User: What is the target, and where does the antibody sit on it?

Advisor: It is a YbaB/EbfC family DNA-binding protein from Propionibacteriaceae, possibly just one domain of it. The site spans the N-terminal tail and the helix after it, a middle loop, and a loop and helix near the C-terminus. All structures and outcomes here are model predictions, not experimental results.

User: Here is the target: MRSGSDRQSEAEFDELAEILSRCYEATSRDGTVTVRVDAEGRLLNAEVCNPEDAYDLSSSATESVQRSLDVARDETARAMADLPGLNPQLRALLMGGL

And the starting antibody Fv: VH: QVQLQESGPGLVKPSETLSLTCTVSGGSISSALSIWGWIRQPPGKGLEWIGSILFRGFTFYNPSLKSRVTISVDTSKNQFSLKMNSMTAADTAVYYCARSELILSDSSDDLILNPFDYWGQGTLVTVSS VL: QSALTQPPSVSGAPGQRVAISCTGSSAFNIGDNYVHWYQQLPRTAPKLLIYGNSNRPSGVPDRFSGSQSGTSASLVITGLQPEDEADYFCQSLDLSLSALVFGTGTKVTVL

Modelled complex:
Amino acid sequence: MRSGSDRQSEAEFDELAEILSRCYEATSRDGTVTVRVDAEGRLLNAEVCNPEDAYDLSSSATESVQRSLDVARDETARAMADLPGLNPQLRALLMGGL
Amino acid sequence: QVQLQESGPGLVKPSETLSLTCTVSGGSISSALSIWGWIRQPPGKGLEWIGSILFRGFTFYNPSLKSRVTISVDTSKNQFSLKMNSMTAADTAVYYCARSELILSDSSDDLILNPFDYWGQGTLVTVSS
Amino acid sequence: QSALTQPPSVSGAPGQRVAISCTGSSAFNIGDNYVHWYQQLPRTAPKLLIYGNSNRPSGVPDRFSGSQSGTSASLVITGLQPEDEADYFCQSLDLSLSALVFGTGTKVTVL
Repeated sequence: MRSGSDRQSEAEFDELAEILSRCYEATSRDGTVTVRVDAEGRLLNAEVCNPEDAYDLSSSATESVQRSLDVARDETARAMADLPGLNPQLRALLMGGL
Repeated sequence: QVQLQESGPGLVKPSETLSLTCTVSGGSISSALSIWGWIRQPPGKGLEWIGSILFRGFTFYNPSLKSRVTISVDTSKNQFSLKMNSMTAADTAVYYCARSELILSDSSDDLILNPFDYWGQGTLVTVSS
Repeated sequence: QSALTQPPSVSGAPGQRVAISCTGSSAFNIGDNYVHWYQQLPRTAPKLLIYGNSNRPSGVPDRFSGSQSGTSASLVITGLQPEDEADYFCQSLDLSLSALVFGTGTKVTVL
């Protein structure tokens, strides 16, 4: 069976793993809610600051979630598209999971 | 040597959620190159890939099932799991967990996906009232 | 519907050669993708038989061979034996579906 344990394969995997391990955040326009997500869009953290500044804190939270998901999707897609050591067929498969 | 074993209920009522767990032994679920998958087979029929999870929780799914499937990993128990919502009689099948891995292509030095080289024994899930 | 079509069955006497085709649709070109083959004995899990079009894992007899050309892949069994009676599935990646796909399956019967 062909080995996947060569030093070269670990370097190529490390690049993909780094991209997929990135986190992203976005803050509502009123500054009251910041949300962090991972590359797949899983919620990692939410922080509320100066909630009295929000007209509707629930809307600010929704804005932050949506913006963080948009950033995560766009940045992950860009990074994977630029990764030279990723087979195009595998790239397309993984992009389907975003 | 890696071994996989499915566990979960054999009977699920229509519209309810299937929950299955795959226990990995003889290896770590956190192995850097490993990808853990779920495949099903209706009785007397062919194989259908459901989805897979890469070591840190990155998932990718069969688009035909994506809206109702969630795959997750529990590293402390060395397990990964399948949840499938809104079960119907058409979902009656043997469910397998399996492992694949990322390898370098011989010809291009690109990362590619290897085939499923280790399979669990399978567990029959029947959807019936 | 699977993008990889296989004949539903093939048969042969012991010692004969049988071949199983795995053909991509017009929207799916096997030549651009690796093809893998699995053997499934009755009431057992599938077992990897051929990977990367033509490579045999350790423990798979050399009477099993795989090849790939254009829109088609082939599994050949020479010296057919009674224990080869099983279902055989090809598997590849379908870019148009963004999915791993298995072929429709072929039952091999030993006469």

Numbering runs sequentially along each chain, with no antibody scheme. Antibody residues are marked heavy or light, and each step is compared with the running best.

Do heavy Phe55→Ile and Phe58→Met in CDR-H2, with heavy Ser105→Trp in CDR-H3, strengthen binding?

Advisor: No, predicted binding gets weaker. Heavy Phe55 lies against target Phe13 and Ala17, heavy Phe58 against target Leu20, Glu40, Leu94 and Leu98, and heavy Ser105 only grazes target Arg2. The variant cannot be placed reliably. Removing aromatic rings from a largely greasy surface is a plausible cause, but no swap is isolated.

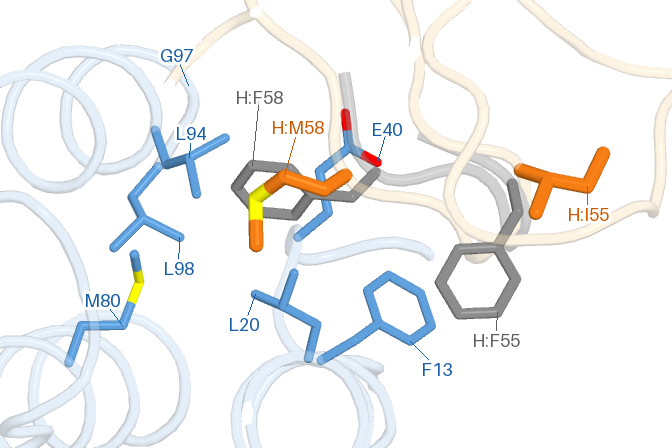
Heavy Phe58→Met and Phe55→Ile, laid onto the earlier pose near target Phe13, Leu20 and Leu94, with old side chains gray, new ones orange and target residues blue. Each close-up shows one of several predicted models, with close polar atoms joined by dashes; only those that persist from model to model count as bonds in the text.

User: Which way do heavy Ala32→Val, heavy Asp110→Asn and light Asn33→Asp shift affinity?

Advisor: Neither way; predicted affinity is unchanged. Heavy Val32 still meets target Phe13, and heavy Asn110 still follows target Gly85, Leu86 and Asn87, suggesting that the charge there is dispensable. Light Asp33 gives up a faint touch on target Gln89.

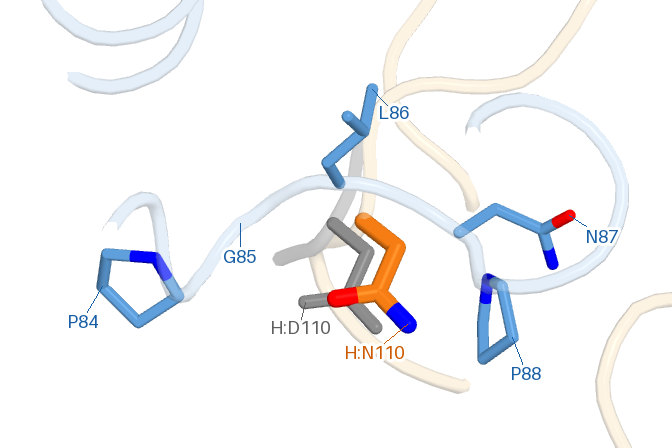
Heavy Asp110→Asn beside target Gly85, Leu86 and Asn87.

User: Assess whether heavy Phe60→Asn and Ile112→Met damage binding.

Advisor: They do; modelled binding suffers. Heavy Phe60 in CDR-H2 covers target Leu93 and Leu94, while heavy Ile112 in CDR-H3 meets target Asn87. The new pose is uncertain. A small polar amide is probably a poor cover for leucines, though the methionine may share the blame.

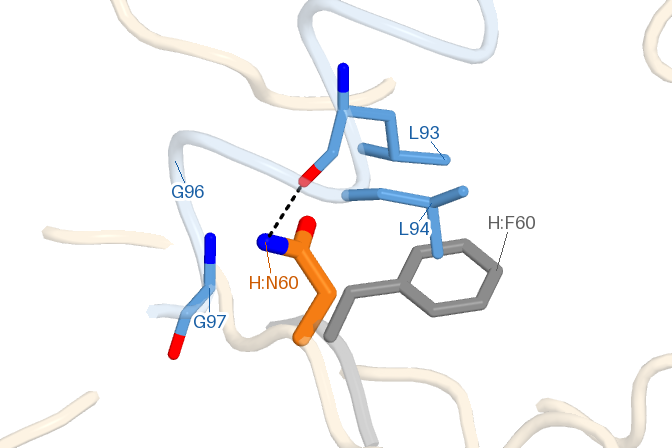
Heavy Phe60→Asn near target Leu93 and Leu94.

User: Gain, loss or no change from light Ser98→Gly in CDR-L3?

Advisor: No change is predicted. The serine only brushes target Ala92 and Leu93, so there may be little to lose, although the variant's pose is too uncertain to confirm that.

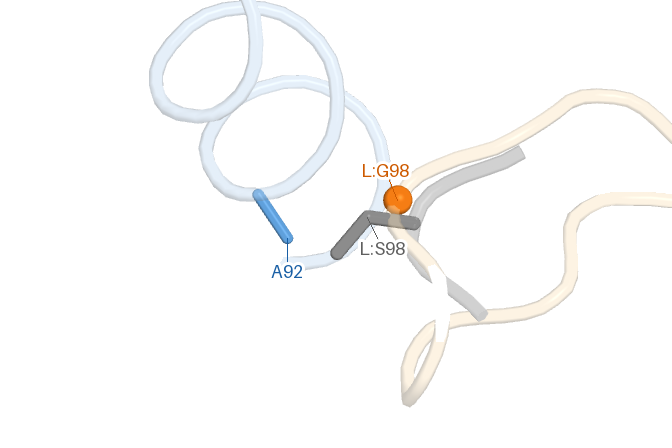
Light Ser98→Gly near target Ala92.

User: Would heavy Ile112→Tyr with light Tyr51→Ile and Leu100→Ile count as affinity-maturing?

Advisor: No, predicted affinity stays flat. Heavy Tyr112 keeps target Asn87, and light Ile100 keeps target Leu93. Light framework position 51 loses its hydrogen bond to target Met1, and heavy Asp106 its salt bridge to target Arg2, while heavy Thr59 gains a hydrogen bond to target Arg42. Those tail contacts may be worth little, or their loss may be offset.

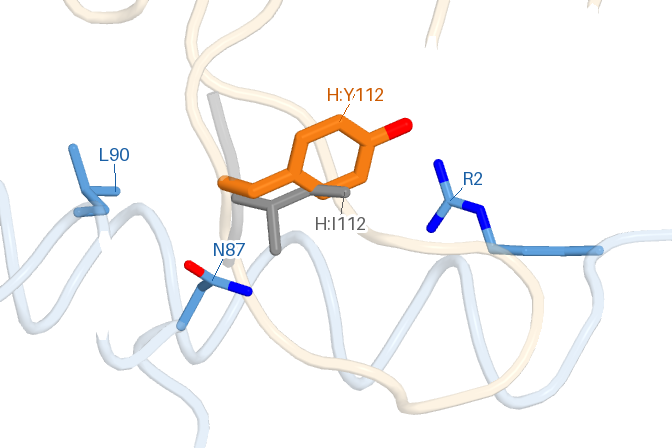
Heavy Ile112→Tyr among target Arg2, Asn87 and Leu90.

User: Is it true that heavy Phe58→Ser with light Tyr34→Phe and Leu93→Val leaves binding unaffected?

Advisor: No, binding is expected to drop. Light Tyr34 has no lasting contact, but light Leu93 meets target Gln89 and Leu93, and heavy Phe58 fills a leucine-rich patch. No dependable pose emerges. Shrinking those side chains probably leaves hydrophobic surface uncovered.

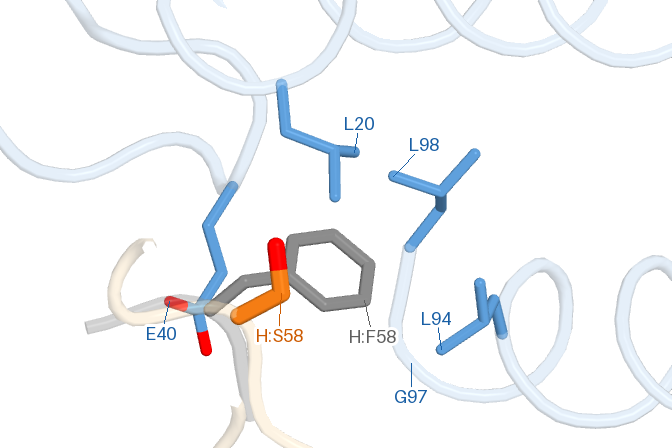
Heavy Phe58→Ser, laid onto the earlier pose near target Leu20, Leu94 and Leu98.

User: Does heavy Leu33→Gly in CDR-H1 strengthen binding?

Advisor: Yes, it strengthens predicted binding and becomes the running best. The leucine presses against target Phe13, which glycine hardly reaches. However, heavy Ala32 now meets target Glu10, and heavy Arg56 gains target Ala17 and a salt bridge to target Asp14. Heavy Lys66 loses its hydrogen bond to target Gly96. Less bulk or a more flexible backbone may let the loops settle against the helix.

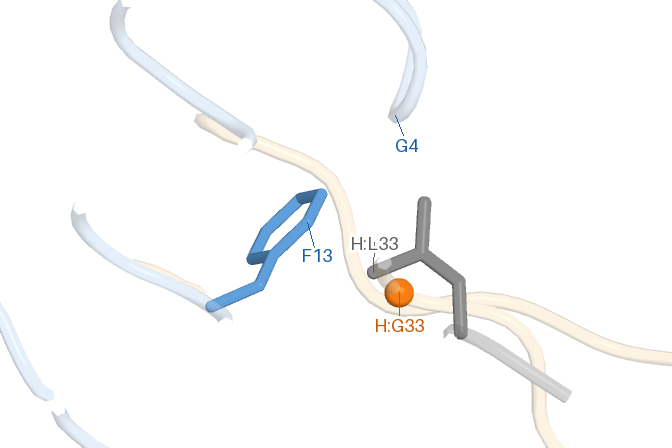
Heavy Leu33→Gly near target Gly4 and Phe13.

User: Predict how heavy Leu104→Tyr, heavy Asp110→Asn and light Asp32→Glu shift affinity.

Advisor: In neither direction; modelled affinity holds level. In CDR-H3, heavy Tyr104 adds target Phe13 to its Glu12 contact, while heavy Asn110 keeps target Gly85 but loses Asn87. The longer light Glu32 drops a backbone hydrogen bond to target Gln89. Gains and losses may cancel.

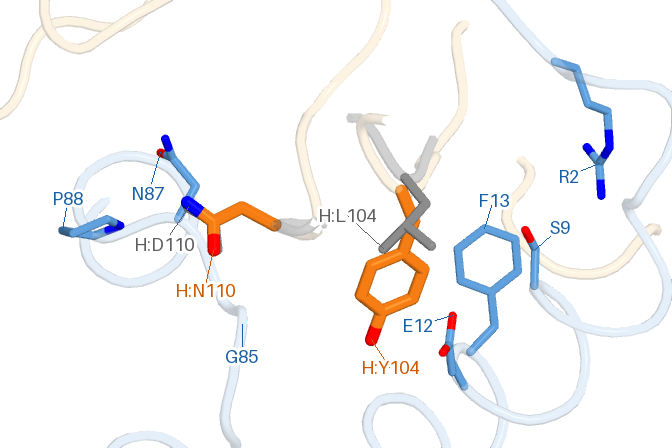
Heavy Leu104→Tyr and Asp110→Asn near target Glu12, Phe13, Gly85 and Asn87.

User: Does heavy Ala32→Leu in CDR-H1 damage binding?

Advisor: It does; predicted binding suffers. Alanine sits against target Glu10, whereas leucine meets target Phe13 instead. Valine was tolerated earlier, before the neighbouring glycine arrived, so the inference is that room here is limited and leucine exceeds it.

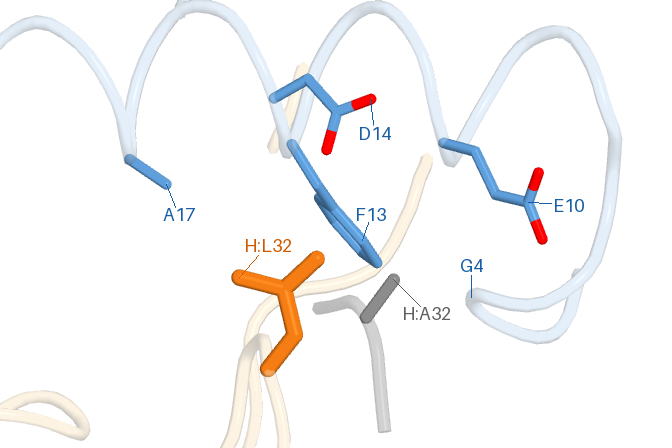
Heavy Ala32→Leu near target Glu10 and Phe13.

User: Gain, loss or no change from heavy Ala32→Trp, heavy Phe58→Ser and light Leu95→Arg?

Advisor: A large predicted loss. The original residues meet target Glu10, the patch around target Leu20, and target Gln89, respectively, and the variant has no trustworthy pose. Crowding at heavy 32 and a gap at heavy 58 would fit earlier steps, but the arginine could also contribute.

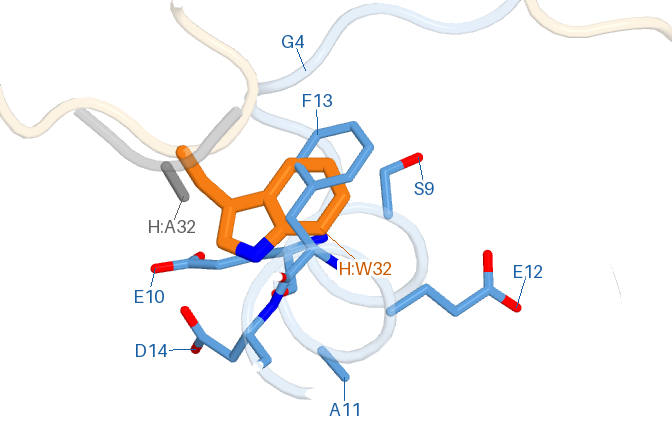
Heavy Ala32→Trp, laid onto the earlier pose near target Glu10, Phe13 and Asp14.

User: Would heavy Gly33→Phe with light Tyr51→Met and Leu93→Trp mature affinity?

Advisor: No, they sharply erode predicted affinity. Heavy Gly33 skims target Phe13, light Tyr51 meets target Met1, and light Leu93 meets target Gln89 and Leu93. The variant's placement is unclear. Either new ring may be too bulky for its position.

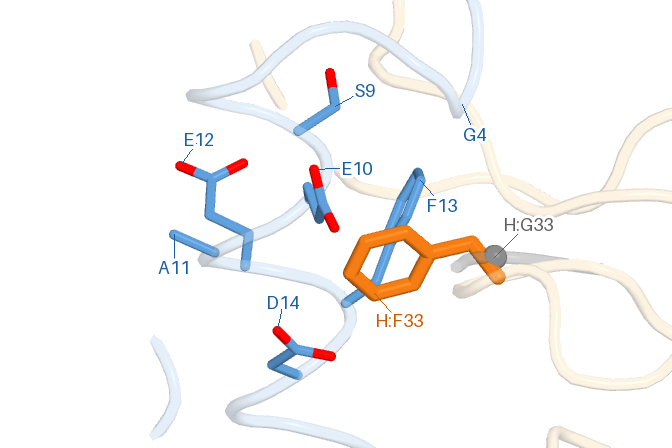
Heavy Gly33→Phe, laid onto the earlier pose near target Ser9, Glu10 and Phe13.

User: Would heavy Gly33→Pro, Phe58→His and Leu113→Arg leave binding unaffected?

Advisor: No, modelled binding drops. The pose shifts, with heavy Pro33 against target Phe13. Heavy His58 keeps target Leu20 and Glu40 but loses Leu94 and Leu98, and heavy Arg113 forfeits slight contact with target Leu90 and Leu93. More polar side chains seem ill suited to these leucines, though proline may also constrain CDR-H1.

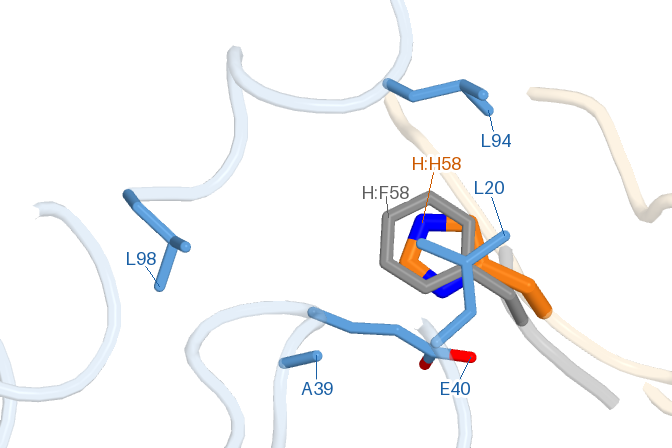
Heavy Phe58→His near target Leu20, Glu40, Leu94 and Leu98.

User: Does light Asn33→Asp in CDR-L1, on its own, strengthen binding?

Advisor: No, predicted binding stays about the same. Aspartate rests more fully against target Gln89 than asparagine does, but the two are similar in shape, and glutamine offers no charge to pair with.

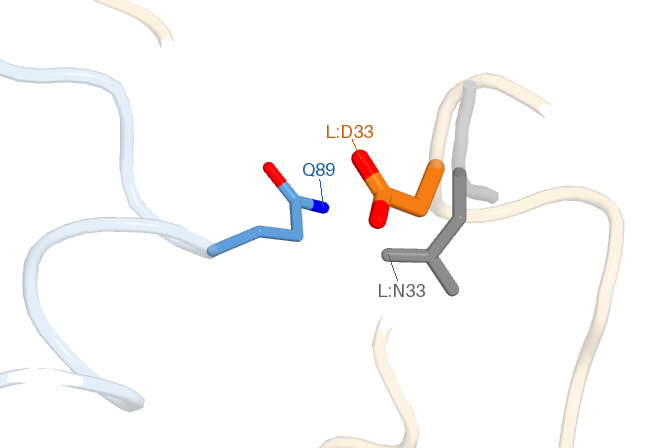
Light Asn33→Asp beside target Gln89.

User: Which way does heavy Leu102→Phe in CDR-H3 move affinity?

Advisor: Downward; predicted affinity drops. The ring keeps target Phe13 and Leu90 and adds Leu16, while heavy Leu104 trades target Glu12 for Gln8. The contacts don't clearly explain the loss; the larger ring may nudge the loop out of place.

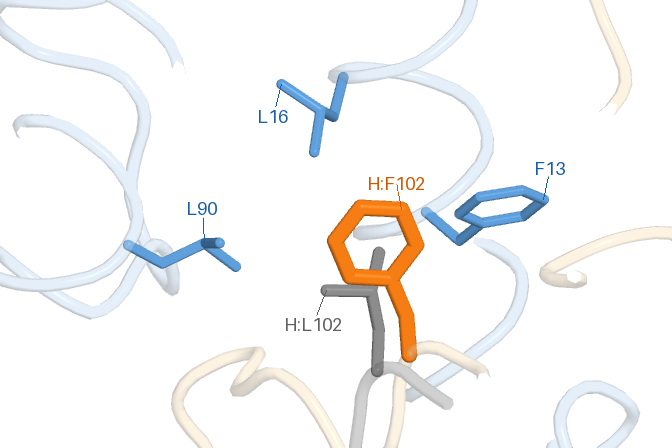
Heavy Leu102→Phe among target Phe13, Leu16 and Leu90.

User: Assess whether heavy Glu101→Gln and light Asp32→Gln damage binding.

Advisor: They don't; modelled binding is stable. Heavy 101 has no persistent contact in either form. Light Gln32 loses the backbone hydrogen bond to target Gln89, which again appears expendable.

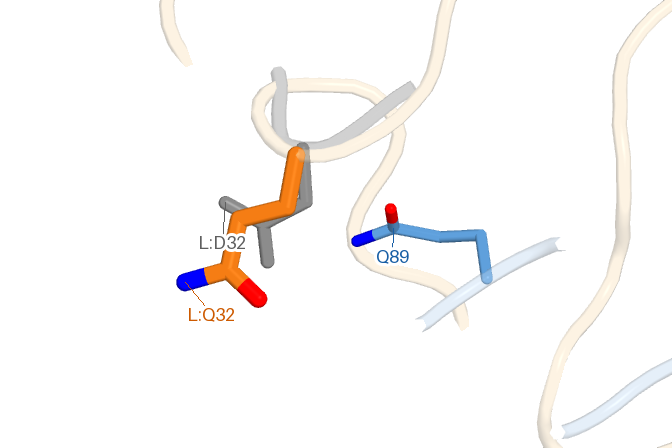
Light Asp32→Gln beside target Gln89.

User: Gain, loss or no change from heavy Leu54→Glu, Phe55→Pro and Thr59→Asn, all in CDR-H2?

Advisor: A predicted loss. Heavy Glu54 gives up slight contact with target Leu20 and Leu94, and heavy Pro55 abandons target Phe13 and Ala17. Heavy Asn59 keeps the backbone hydrogen bond to target Glu40 but loses threonine's other bonds to Glu40 and Arg42. Lost hydrophobic cover and lost hydrogen bonds could both matter.

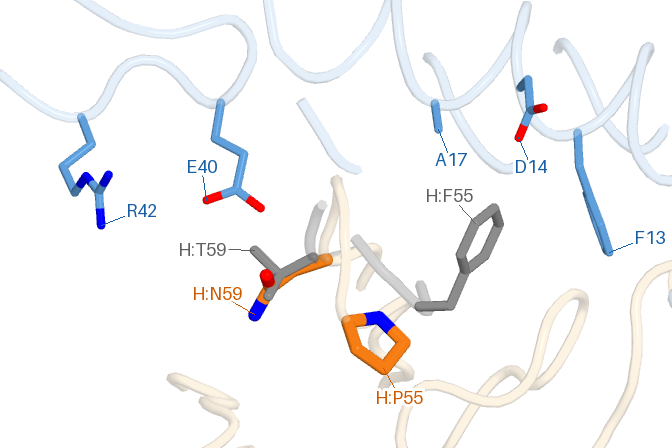
Heavy Thr59→Asn and Phe55→Pro near target Phe13, Ala17, Glu40 and Arg42.

User: Would heavy Leu111→Phe in CDR-H3 and light Ser98→Lys in CDR-L3 be affinity-maturing?

Advisor: Yes, they mature predicted affinity, and both join the running best. Heavy Phe111 keeps target Glu12, Phe13, Leu16 and Leu86 and reaches Leu83. Its backbone hydrogen bond to target Gly85 stays, while the one to Asn87 goes. Light Lys98 rests against target Gly96, which serine only grazed. The ring plausibly fills a hydrophobic hollow better, but the pair shares the credit.

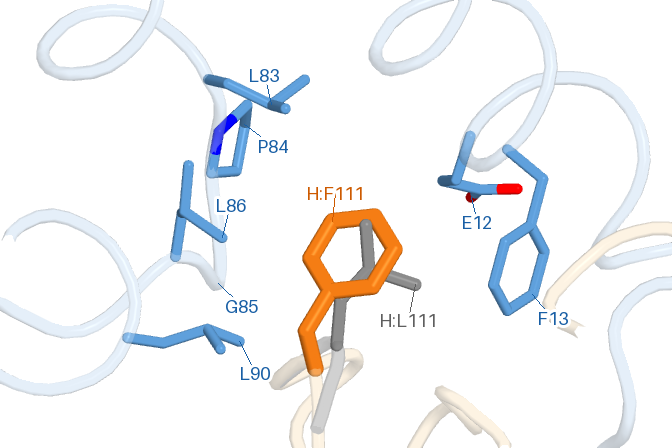
Heavy Leu111→Phe among target Glu12, Phe13, Leu83 and Leu86.

User: Is it true that heavy Ser107→Asp, heavy Asp110→Tyr and light Leu93→Ile leave binding unaffected?

Advisor: No, predicted binding rises, and all three enter the running best. Heavy 107 stays clear of the target, and light Ile93 keeps target Gln89 and Leu93. Heavy Tyr110 extends from target Gly85 across Leu86 and Asn87. A broad ring may cover this loop better than aspartate or asparagine, though no variant isolates it.

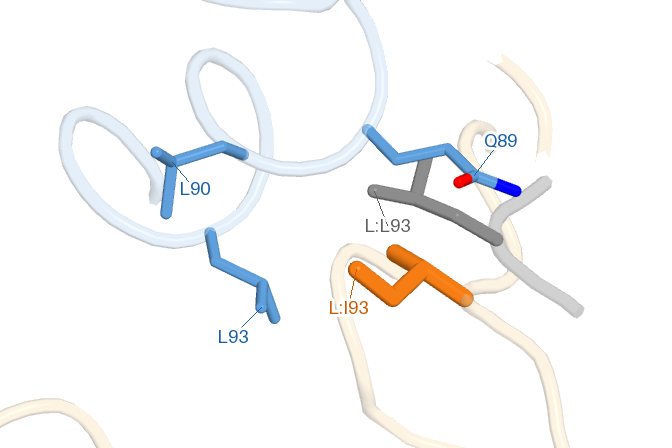
Light Leu93→Ile near target Gln89, Leu90 and Leu93.

User: Which design is best overall?

Advisor: The one carrying heavy Leu33→Gly, Ser107→Asp, Asp110→Tyr and Leu111→Phe, with light Leu93→Ile and Ser98→Lys. It is predicted to bind far better than the start, with moderate confidence in its interface.

Its sequence is: VH: QVQLQESGPGLVKPSETLSLTCTVSGGSISSAGSIWGWIRQPPGKGLEWIGSILFRGFTFYNPSLKSRVTISVDTSKNQFSLKMNSMTAADTAVYYCARSELILSDDSDYFILNPFDYWGQGTLVTVSS VL: QSALTQPPSVSGAPGQRVAISCTGSSAFNIGDNYVHWYQQLPRTAPKLLIYGNSNRPSGVPDRFSGSQSGTSASLVITGLQPEDEADYFCQSIDLSLKALVFGTGTKVTVL

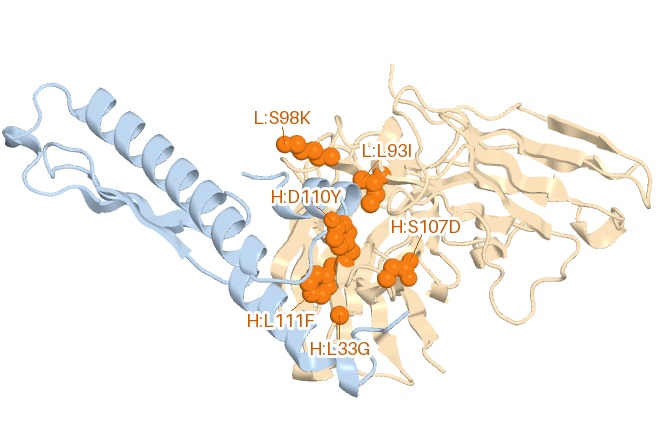
The whole final complex, target pale blue and antibody pale orange, with side chains that differ from the start as orange spheres.

User: What does this target want from a binder?

Advisor: The predictions favor hydrophobic cover for target Phe13, Leu16, Leu20, Leu86, Leu90, Leu93 and Leu94. That means phenylalanine at heavy 55, 58, 60 and 111, leucine at heavy 102, and leucine or isoleucine at light 93 and 100. Heavy Tyr110 suits the target's Gly85–Asn87 loop. Most of these preferences are inferred from combined swaps.

Around that core, the favored polar links join heavy Arg56 to target Asp14, heavy Thr59 to target Glu40, and the CDR-H3 backbone to target Gly85 and Asn87. Light 32 and 33 tolerate the polar replacements tried.

Single swaps give the clearest guidance, favoring glycine at heavy 33 and alanine over leucine at heavy 32. The predictions argue against bulk at those positions, a ring at heavy 102, and smaller or more polar replacements for the CDR-H2 phenylalanines.